Student: What are we starting with, and how does it sit on its target?

The target, a Helicobacter pylori restriction endonuclease or possibly one domain of it: MSEINTYKLIKEKLQAIPNQRLKGSLFEKVCKRFLEEHDSANEYESIKLWSDWELRGNNSDCGIDMVIQTTSKEYIAVQCKFHQDSVSLNELATFFTQLQSGVGEVRFKKGIIITTSDLTSNAQKAIEQIRSNGFFITFMRFSTIKAIWKNTKIP

The starting design: QEEDDDDDDDREEIAWWISFARAFAEVLEEEIEELMKERDSKYPGEEDREEIKEEIEALRELLAALKEELEAIERAAQ

Predicted complex (target, then binder):
Amino acid sequence: MSEINTYKLIKEKLQAIPNQRLKGSLFEKVCKRFLEEHDSANEYESIKLWSDWELRGNNSDCGIDMVIQTTSKEYIAVQCKFHQDSVSLNELATFFTQLQSGVGEVRFKKGIIITTSDLTSNAQKAIEQIRSNGFFITFMRFSTIKAIWKNTKIP
Amino acid sequence: QEEDDDDDDDREEIAWWISFARAFAEVLEEEIEELMKERDSKYPGEEDREEIKEEIEALRELLAALKEELEAIERAAQ
């Protein structure tokens, strides 16, 4: 259908942006705006990019691109990966470590991974292991809109 | 295996994609404005200013493609 061709064209034009930092920063801002607009249950009190998040202290970049604070005062860690190929475990490893360790006094029970590509089998296995440790991880892929929608509306 | 009920899946996917593309367009407009302010500031040298101009043009092309596709999708969905 034309929607599938449109998605491919937009992805190709985004990939053609020559400045890699701009490309990554743009994708993060788009993901933030999207999460803000699709909080149909009004559960997100705030969504902060890592650089704007006050509770990060002086902690270095840890693979968390933004943090959601819920209305129940829980925190969700979010990583956004704009990636041409499948996203490997190595590319998510720091995020997984920080999700499980927390940041300062902040502890996470939920993570969201938003990508433009599928995950490798090893990355998927790591998600299942982290879930077995008591974390909820939602994977959102750009081209699997329906699955993302259903996964975020848990009864 | 047999096919599932594609009609409902397609409509929900289209609606979600339209919503995401609109969010994307809004962010692009804001980013272009920020880049234009940087382009017009006194700090960029000729080399840096040319890079900013290239970034602005790339984002404008992407924005135009998004707007064209949003109009086409909305027309087809009526």

Tutor: This 78-residue minibinder, built around two helices, has no reliably predicted position on the target. All structures here, and all verdicts on whether binding strengthens, weakens or holds, come from computation rather than measurement.

Student: What does the binder mutant W16V+E26A+A65V+A72K do? The first two swaps are in helix 1 and the others in helix 2, with no dependable contacts beforehand.

Tutor: It is predicted to boost binding greatly and becomes the working design. V16 rests on target F34 and V65 on target L9, while A26 grazes target R33 and K72 has no steady partner. Compact valines may suit these hydrophobic spots, but no swap can be credited alone.

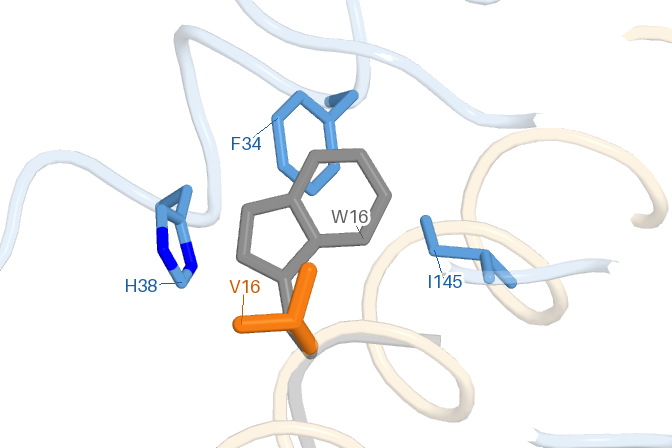
W16V beside target F34, H38 and I145, with the old side chain gray, the new one orange and target residues blue. In every panel, a dashed line is a polar contact in that particular model; only those that persist from model to model count as bonds in the text.

Student: How about W17V+F20W+E31N+L62W? W17 touches target I145, F20 nestles among target F27, V30, F34 and F142, E31 forms a salt bridge with target K29, and L62 meets target I10, K13 and L14.

Tutor: This is predicted to diminish binding sharply, leaving no reliable pose. Tryptophans may overcrowd snug sites, and asparagine lacks the charge for a salt bridge.

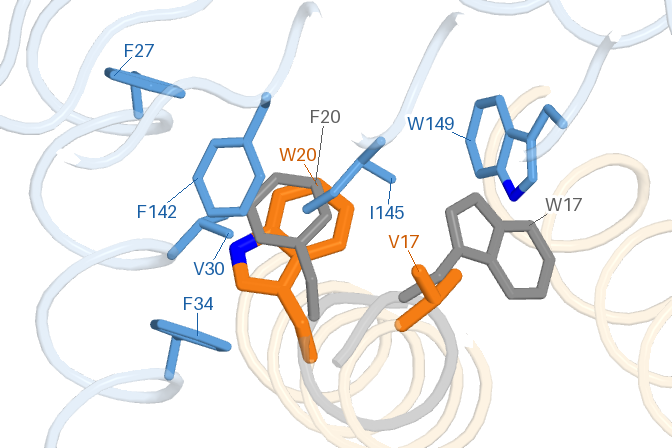
F20W and W17V overlaid near target F27, V30, F34, F142 and I145.

Student: And A23L+L35Y+L62A? A23 lies against target R33 and F34, L35 brushes target L22, and L62 sits as before.

Tutor: The swaps are predicted to diminish binding. L23 additionally reaches target E37 and Y35 leans on target L22, but A62 keeps only target L14, and binder W17 leaves target I145. Contacts are both gained and lost, so the cause is unclear.

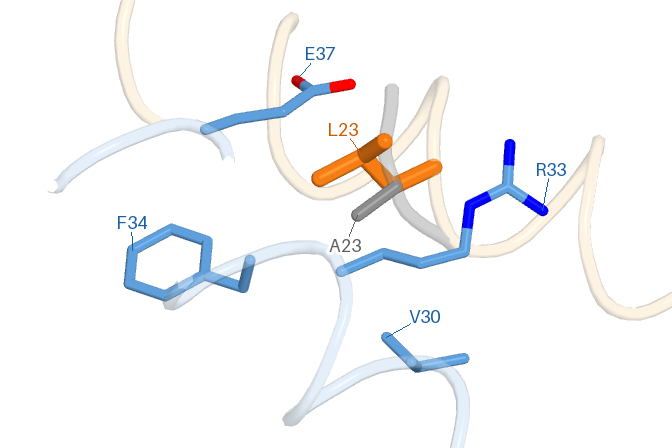
A23L with target V30, R33, F34 and E37.

Student: What about F20R+V27L+L66A? F20 occupies its aromatic cluster, V27 lies on target K29, V30 and R33, and L66 skims target I10.

Tutor: Predicted binding is greatly diminished, and the placement becomes uncertain. Burying a charged arginine among phenylalanines is a likely cost, though the other swaps may contribute.

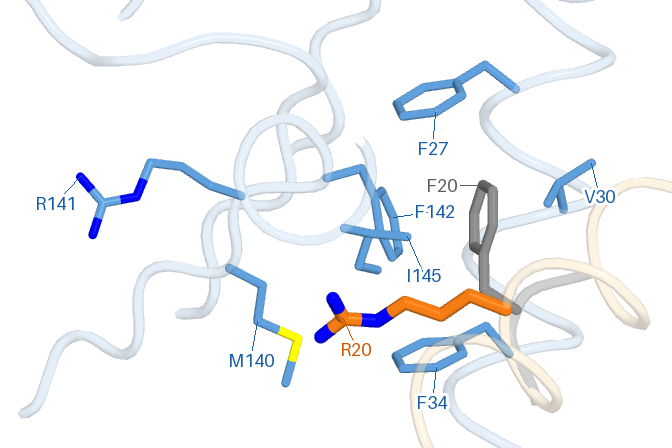
F20R overlaid near target F27, V30, F34 and F142.

Student: Take E13D+S19A+V27I+E31D, all in helix 1. E13 touches target I148, S19 touches target F34, and V27 and E31 both meet target K29.

Tutor: Conservative as they look, these are predicted to diminish binding severely, with no trustworthy pose. Aspartate has less reach than glutamate and favors helices less, while isoleucine may crowd position 27.

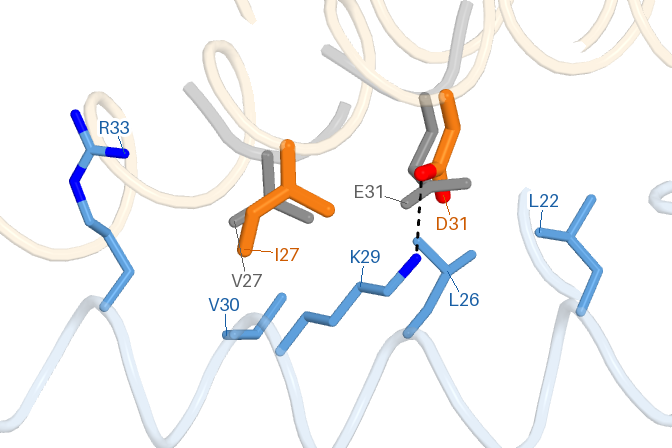
V27I and E31D near target L26, K29, V30 and R33.

Student: What happens with D4T+S19I+E34R+E68L? Only S19 has a steady contact, target F34. D4 is in a loop, E34 in helix 1 and E68 in helix 2.

Tutor: This mutant is predicted to boost binding and is the new working design. I19 spans target F34 and E37, plausibly covering the aromatic ring better than serine. T4 and L68 have no steady partners, and R34 sits near the like-charged target K29, so isoleucine is the likeliest contributor, though unproven.

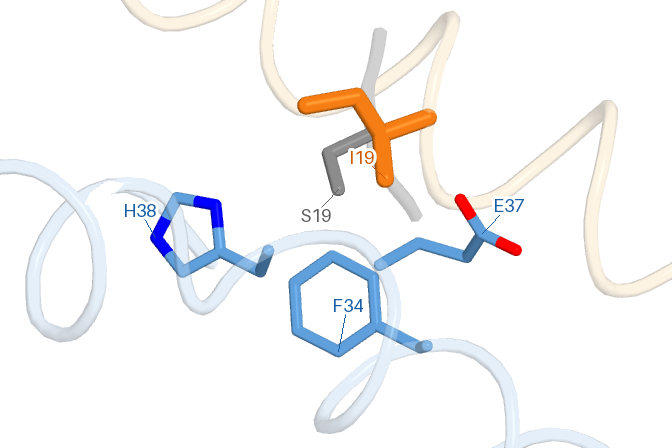
S19I with target F34, E37 and H38.

Student: And W17K+L28Q+E30D+L66I? W17 now rests on target Y7, L28 on target L26, E30 pairs with target R33, and L66 grazes target I10.

Tutor: They are predicted to diminish binding substantially. K17 still meets target Y7 and I66 settles on target I10, but Q28 only brushes target L26 and V30, and D30 loses the salt bridge. Weaker hydrophobic packing and a shorter acid probably both matter.

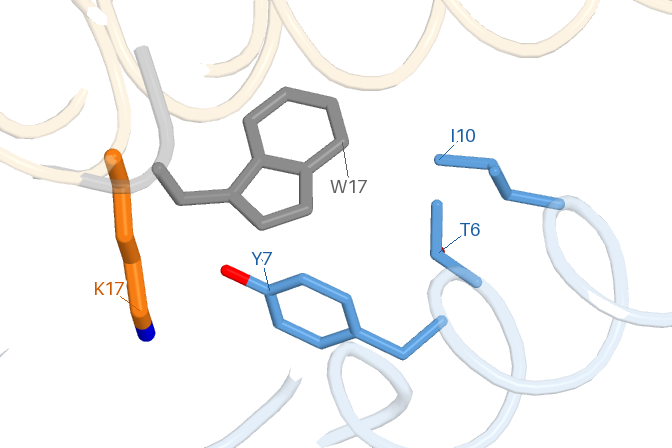
W17K with target T6, Y7 and I10.

Student: How does F24L+E55R+I73Y fare? F24 contacts target L14 and V30, E55 hydrogen-bonds to target N19 and touches target L22, and I73 has no steady partner.

Tutor: Binding is predicted to diminish markedly, and no dependable pose emerges. Leucine may underfill the ring's space, and reversing the charge at 55 may disturb its polar contact.

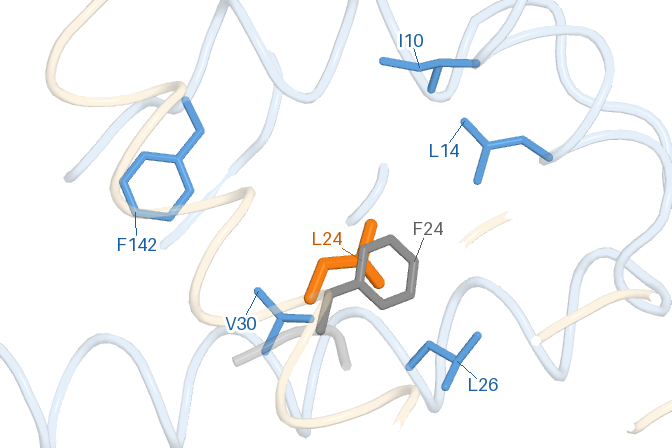
F24L near target I10, L14, L26 and V30.

Student: What of E13M+V27S+L62F+I73V? E13 and I73 currently lack steady contacts. V27 sits on target K29, V30 and R33, and L62 on target I10, K13 and L14.

Tutor: These too are predicted to diminish binding heavily, with the placement unresolved. Serine gives up valine's nonpolar surface, and an aromatic ring may fit poorly at 62.

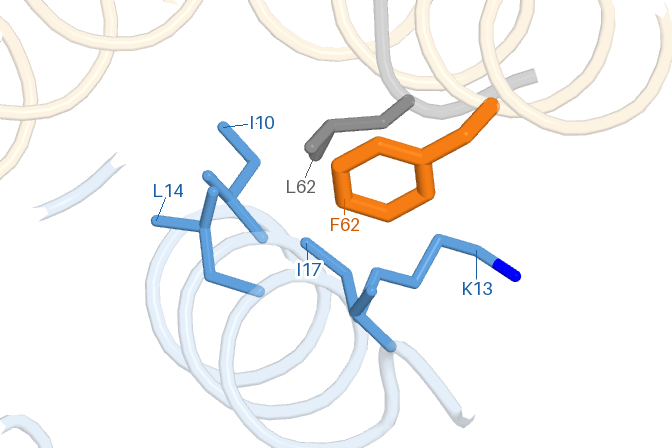
L62F near target I10, K13, L14 and I17.

Student: And E13N+V65M+E69T? E13 is still unpartnered, V65 touches target L9 and K13, and E69 touches target T6.

Tutor: The combination is predicted to diminish binding. Yet N13 reaches target I148, M65 adds target I10, and T69 adds target W149. The contacts don't explain it, although asparagine and threonine are poorer helix formers than glutamate.

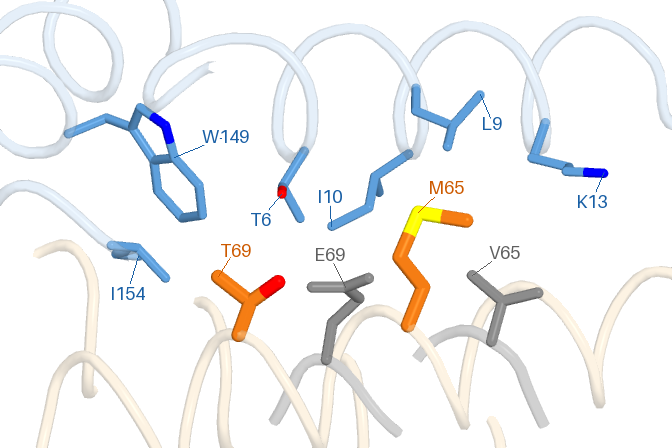
E69T and V65M with target T6, L9, I10, K13 and W149.

Student: What comes of A21V+L59F+R60Q? L59, in helix 2, lies on target I17 and L22. Neither A21 nor R60 has a steady contact.

Tutor: It is predicted to boost binding, so it carries forward as the working design. F59 lies on target I17 and L26, and binder E31 gains packing against target K29. The larger ring may fill this hydrophobic patch better, though V21 and Q60, still unpartnered, could help indirectly.

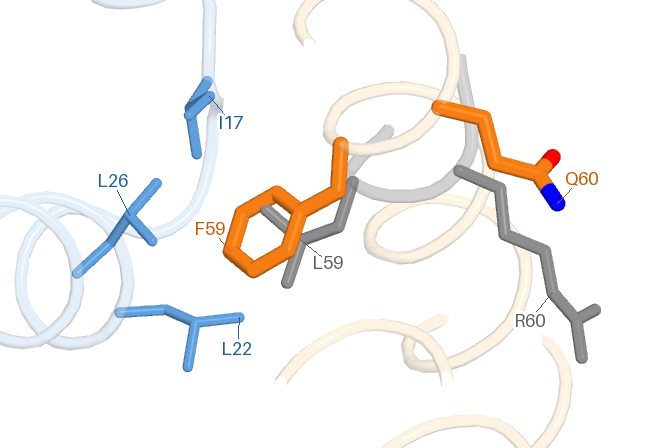
L59F and R60Q with target I17, L22 and L26.

Student: How about A26G+E30P+R34Y+A58T? A26 grazes target R33, E30 salt-bridges to it, R34 is near target K29, and A58 touches target I17.

Tutor: That set is predicted to diminish binding. G26 makes a backbone hydrogen bond to target R33, but P30 loses the salt bridge, Y34 has no steady partner, and T58 only skims target K13 and I17. Glycine and proline probably also destabilize helix 1.

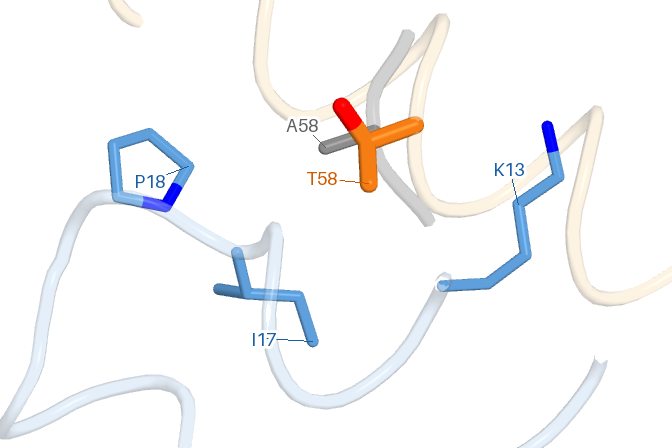
A58T with target K13, I17 and P18.

Student: And L66G+K72Y+I73F+R75A, in helix 2? L66 rests on target I10, K72 now hydrogen-bonds to target T6 and the I4 backbone, I73 meets target W149, and R75 has no steady partner.

Tutor: Diminished binding is predicted. G66 and A75 make no steady contact, and Y72 and F73 merely brush target W149. The rings apparently fail to replace the lost hydrogen bonds and packing, and glycine may loosen the helix.

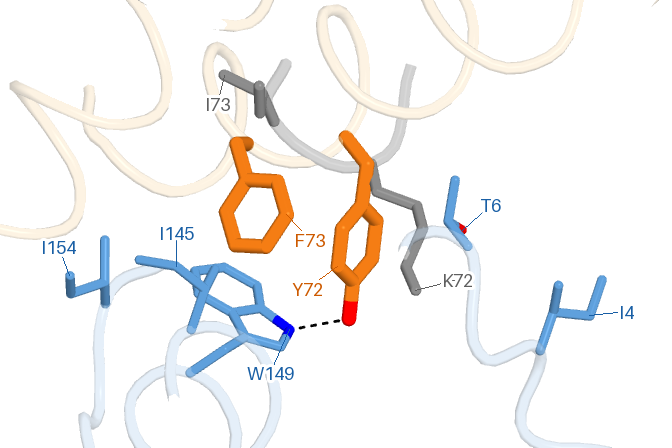
K72Y and I73F with target I4, T6 and W149.

Student: What about V16I+L62S+V65L+A76G? V16 contacts target F34 and F142, L62 target I10, K13 and L14, V65 target T6, L9 and I10, and A76 target W149 and I154.

Tutor: Binding is predicted to stay about level, so the working design stands. I16 keeps valine's partners, S62 retains only target L14, L65 covers target T6, I10 and K13, and G76 loses contact. Leucine at 65 may compensate for the smaller residue at 62.

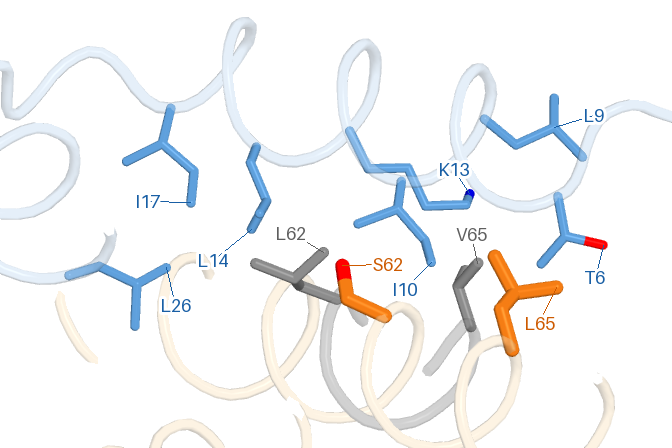
V65L and L62S with target T6, L9, I10, K13 and L14.

Student: And R11Q+A15R+I19T+L66A? R11 brushes target T152, K153 and P155, A15 is unpartnered, I19 lies on target F34, E37 and H38, and L66 on target I10.

Tutor: These are predicted to leave binding essentially unchanged and are not kept. T19 holds isoleucine's partners, perhaps because it is similarly branched. R15 grazes target H38, while Q11 and A66 lack steady contacts. Tolerating L66A here suggests that F20R or V27L mattered more in the earlier mutant.

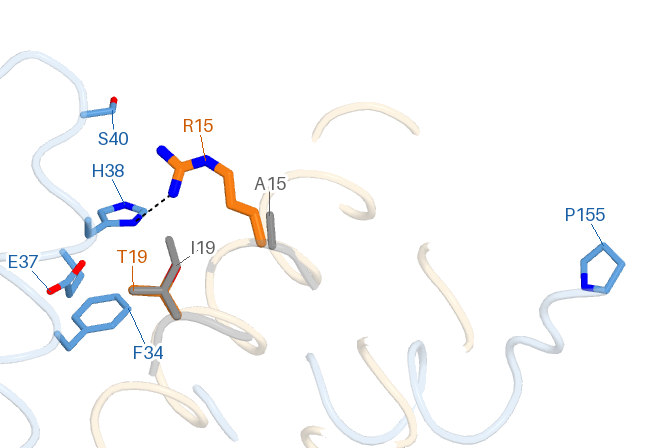
I19T and A15R with target F34, E37 and H38.

Student: What does E31Q+L66E+I73L do? E31 salt-bridges to target K29, L66 touches target I10, and I73 touches target W149.

Tutor: It is predicted to diminish binding strongly. The binder shifts: Q31 meets target L22, E66 pairs with target K13, L73 loses contact, and binder V16 and A23 leave target F34. Removing one charge pair and offering another may favor a poorer arrangement.

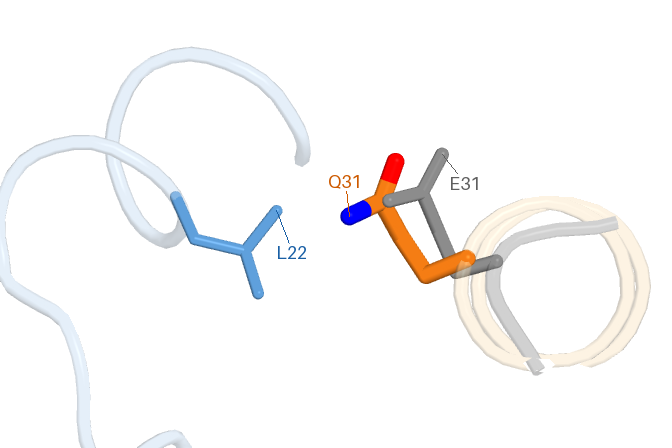
E31Q overlaid near target L22.

Student: Which design is best overall?

Tutor: The one combining W16V+E26A+A65V+A72K, D4T+S19I+E34R+E68L and A21V+L59F+R60Q. It has a confidently modelled interface and is predicted to bind far better than the start.

Its sequence: QEETDDDDDDREEIAVWIIFVRAFAAVLEEEIERLMKERDSKYPGEEDREEIKEEIEAFQELLAVLKLELEKIERAAQ

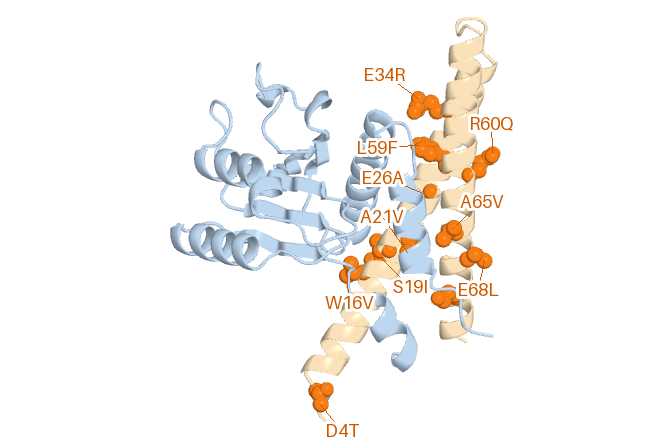
The final complex, with the target pale blue, the binder pale orange and side chains that differ from the start as orange spheres.

Student: So what does this target want from a binder?

Tutor: The predictions favor a broad hydrophobic face across both helices, though grouped swaps leave individual preferences tentative. In helix 1, that means aromatic W17, F20 and F24 against target Y7, L14, F27, V30, F34, F142 and W149, flanked by branched side chains at 16 and 19 and valine at 27. In helix 2, they favor phenylalanine at 59 against target I17 and L26, aliphatic residues at 62 and 65 around target I10, and isoleucine at 73 on target W149.

At the rim, they favor long polar side chains: binder E30, E31 and E61 pairing with target R33, K29 and K13, and binder E55, E69 and K72 hydrogen-bonding to target N19, W149 and T6. The predictions disfavor mutants that put charge into the hydrophobic face, add aromatic bulk at 62, replace V27, shorten or neutralize the glutamates at 30 and 31, or place proline or glycine mid-helix.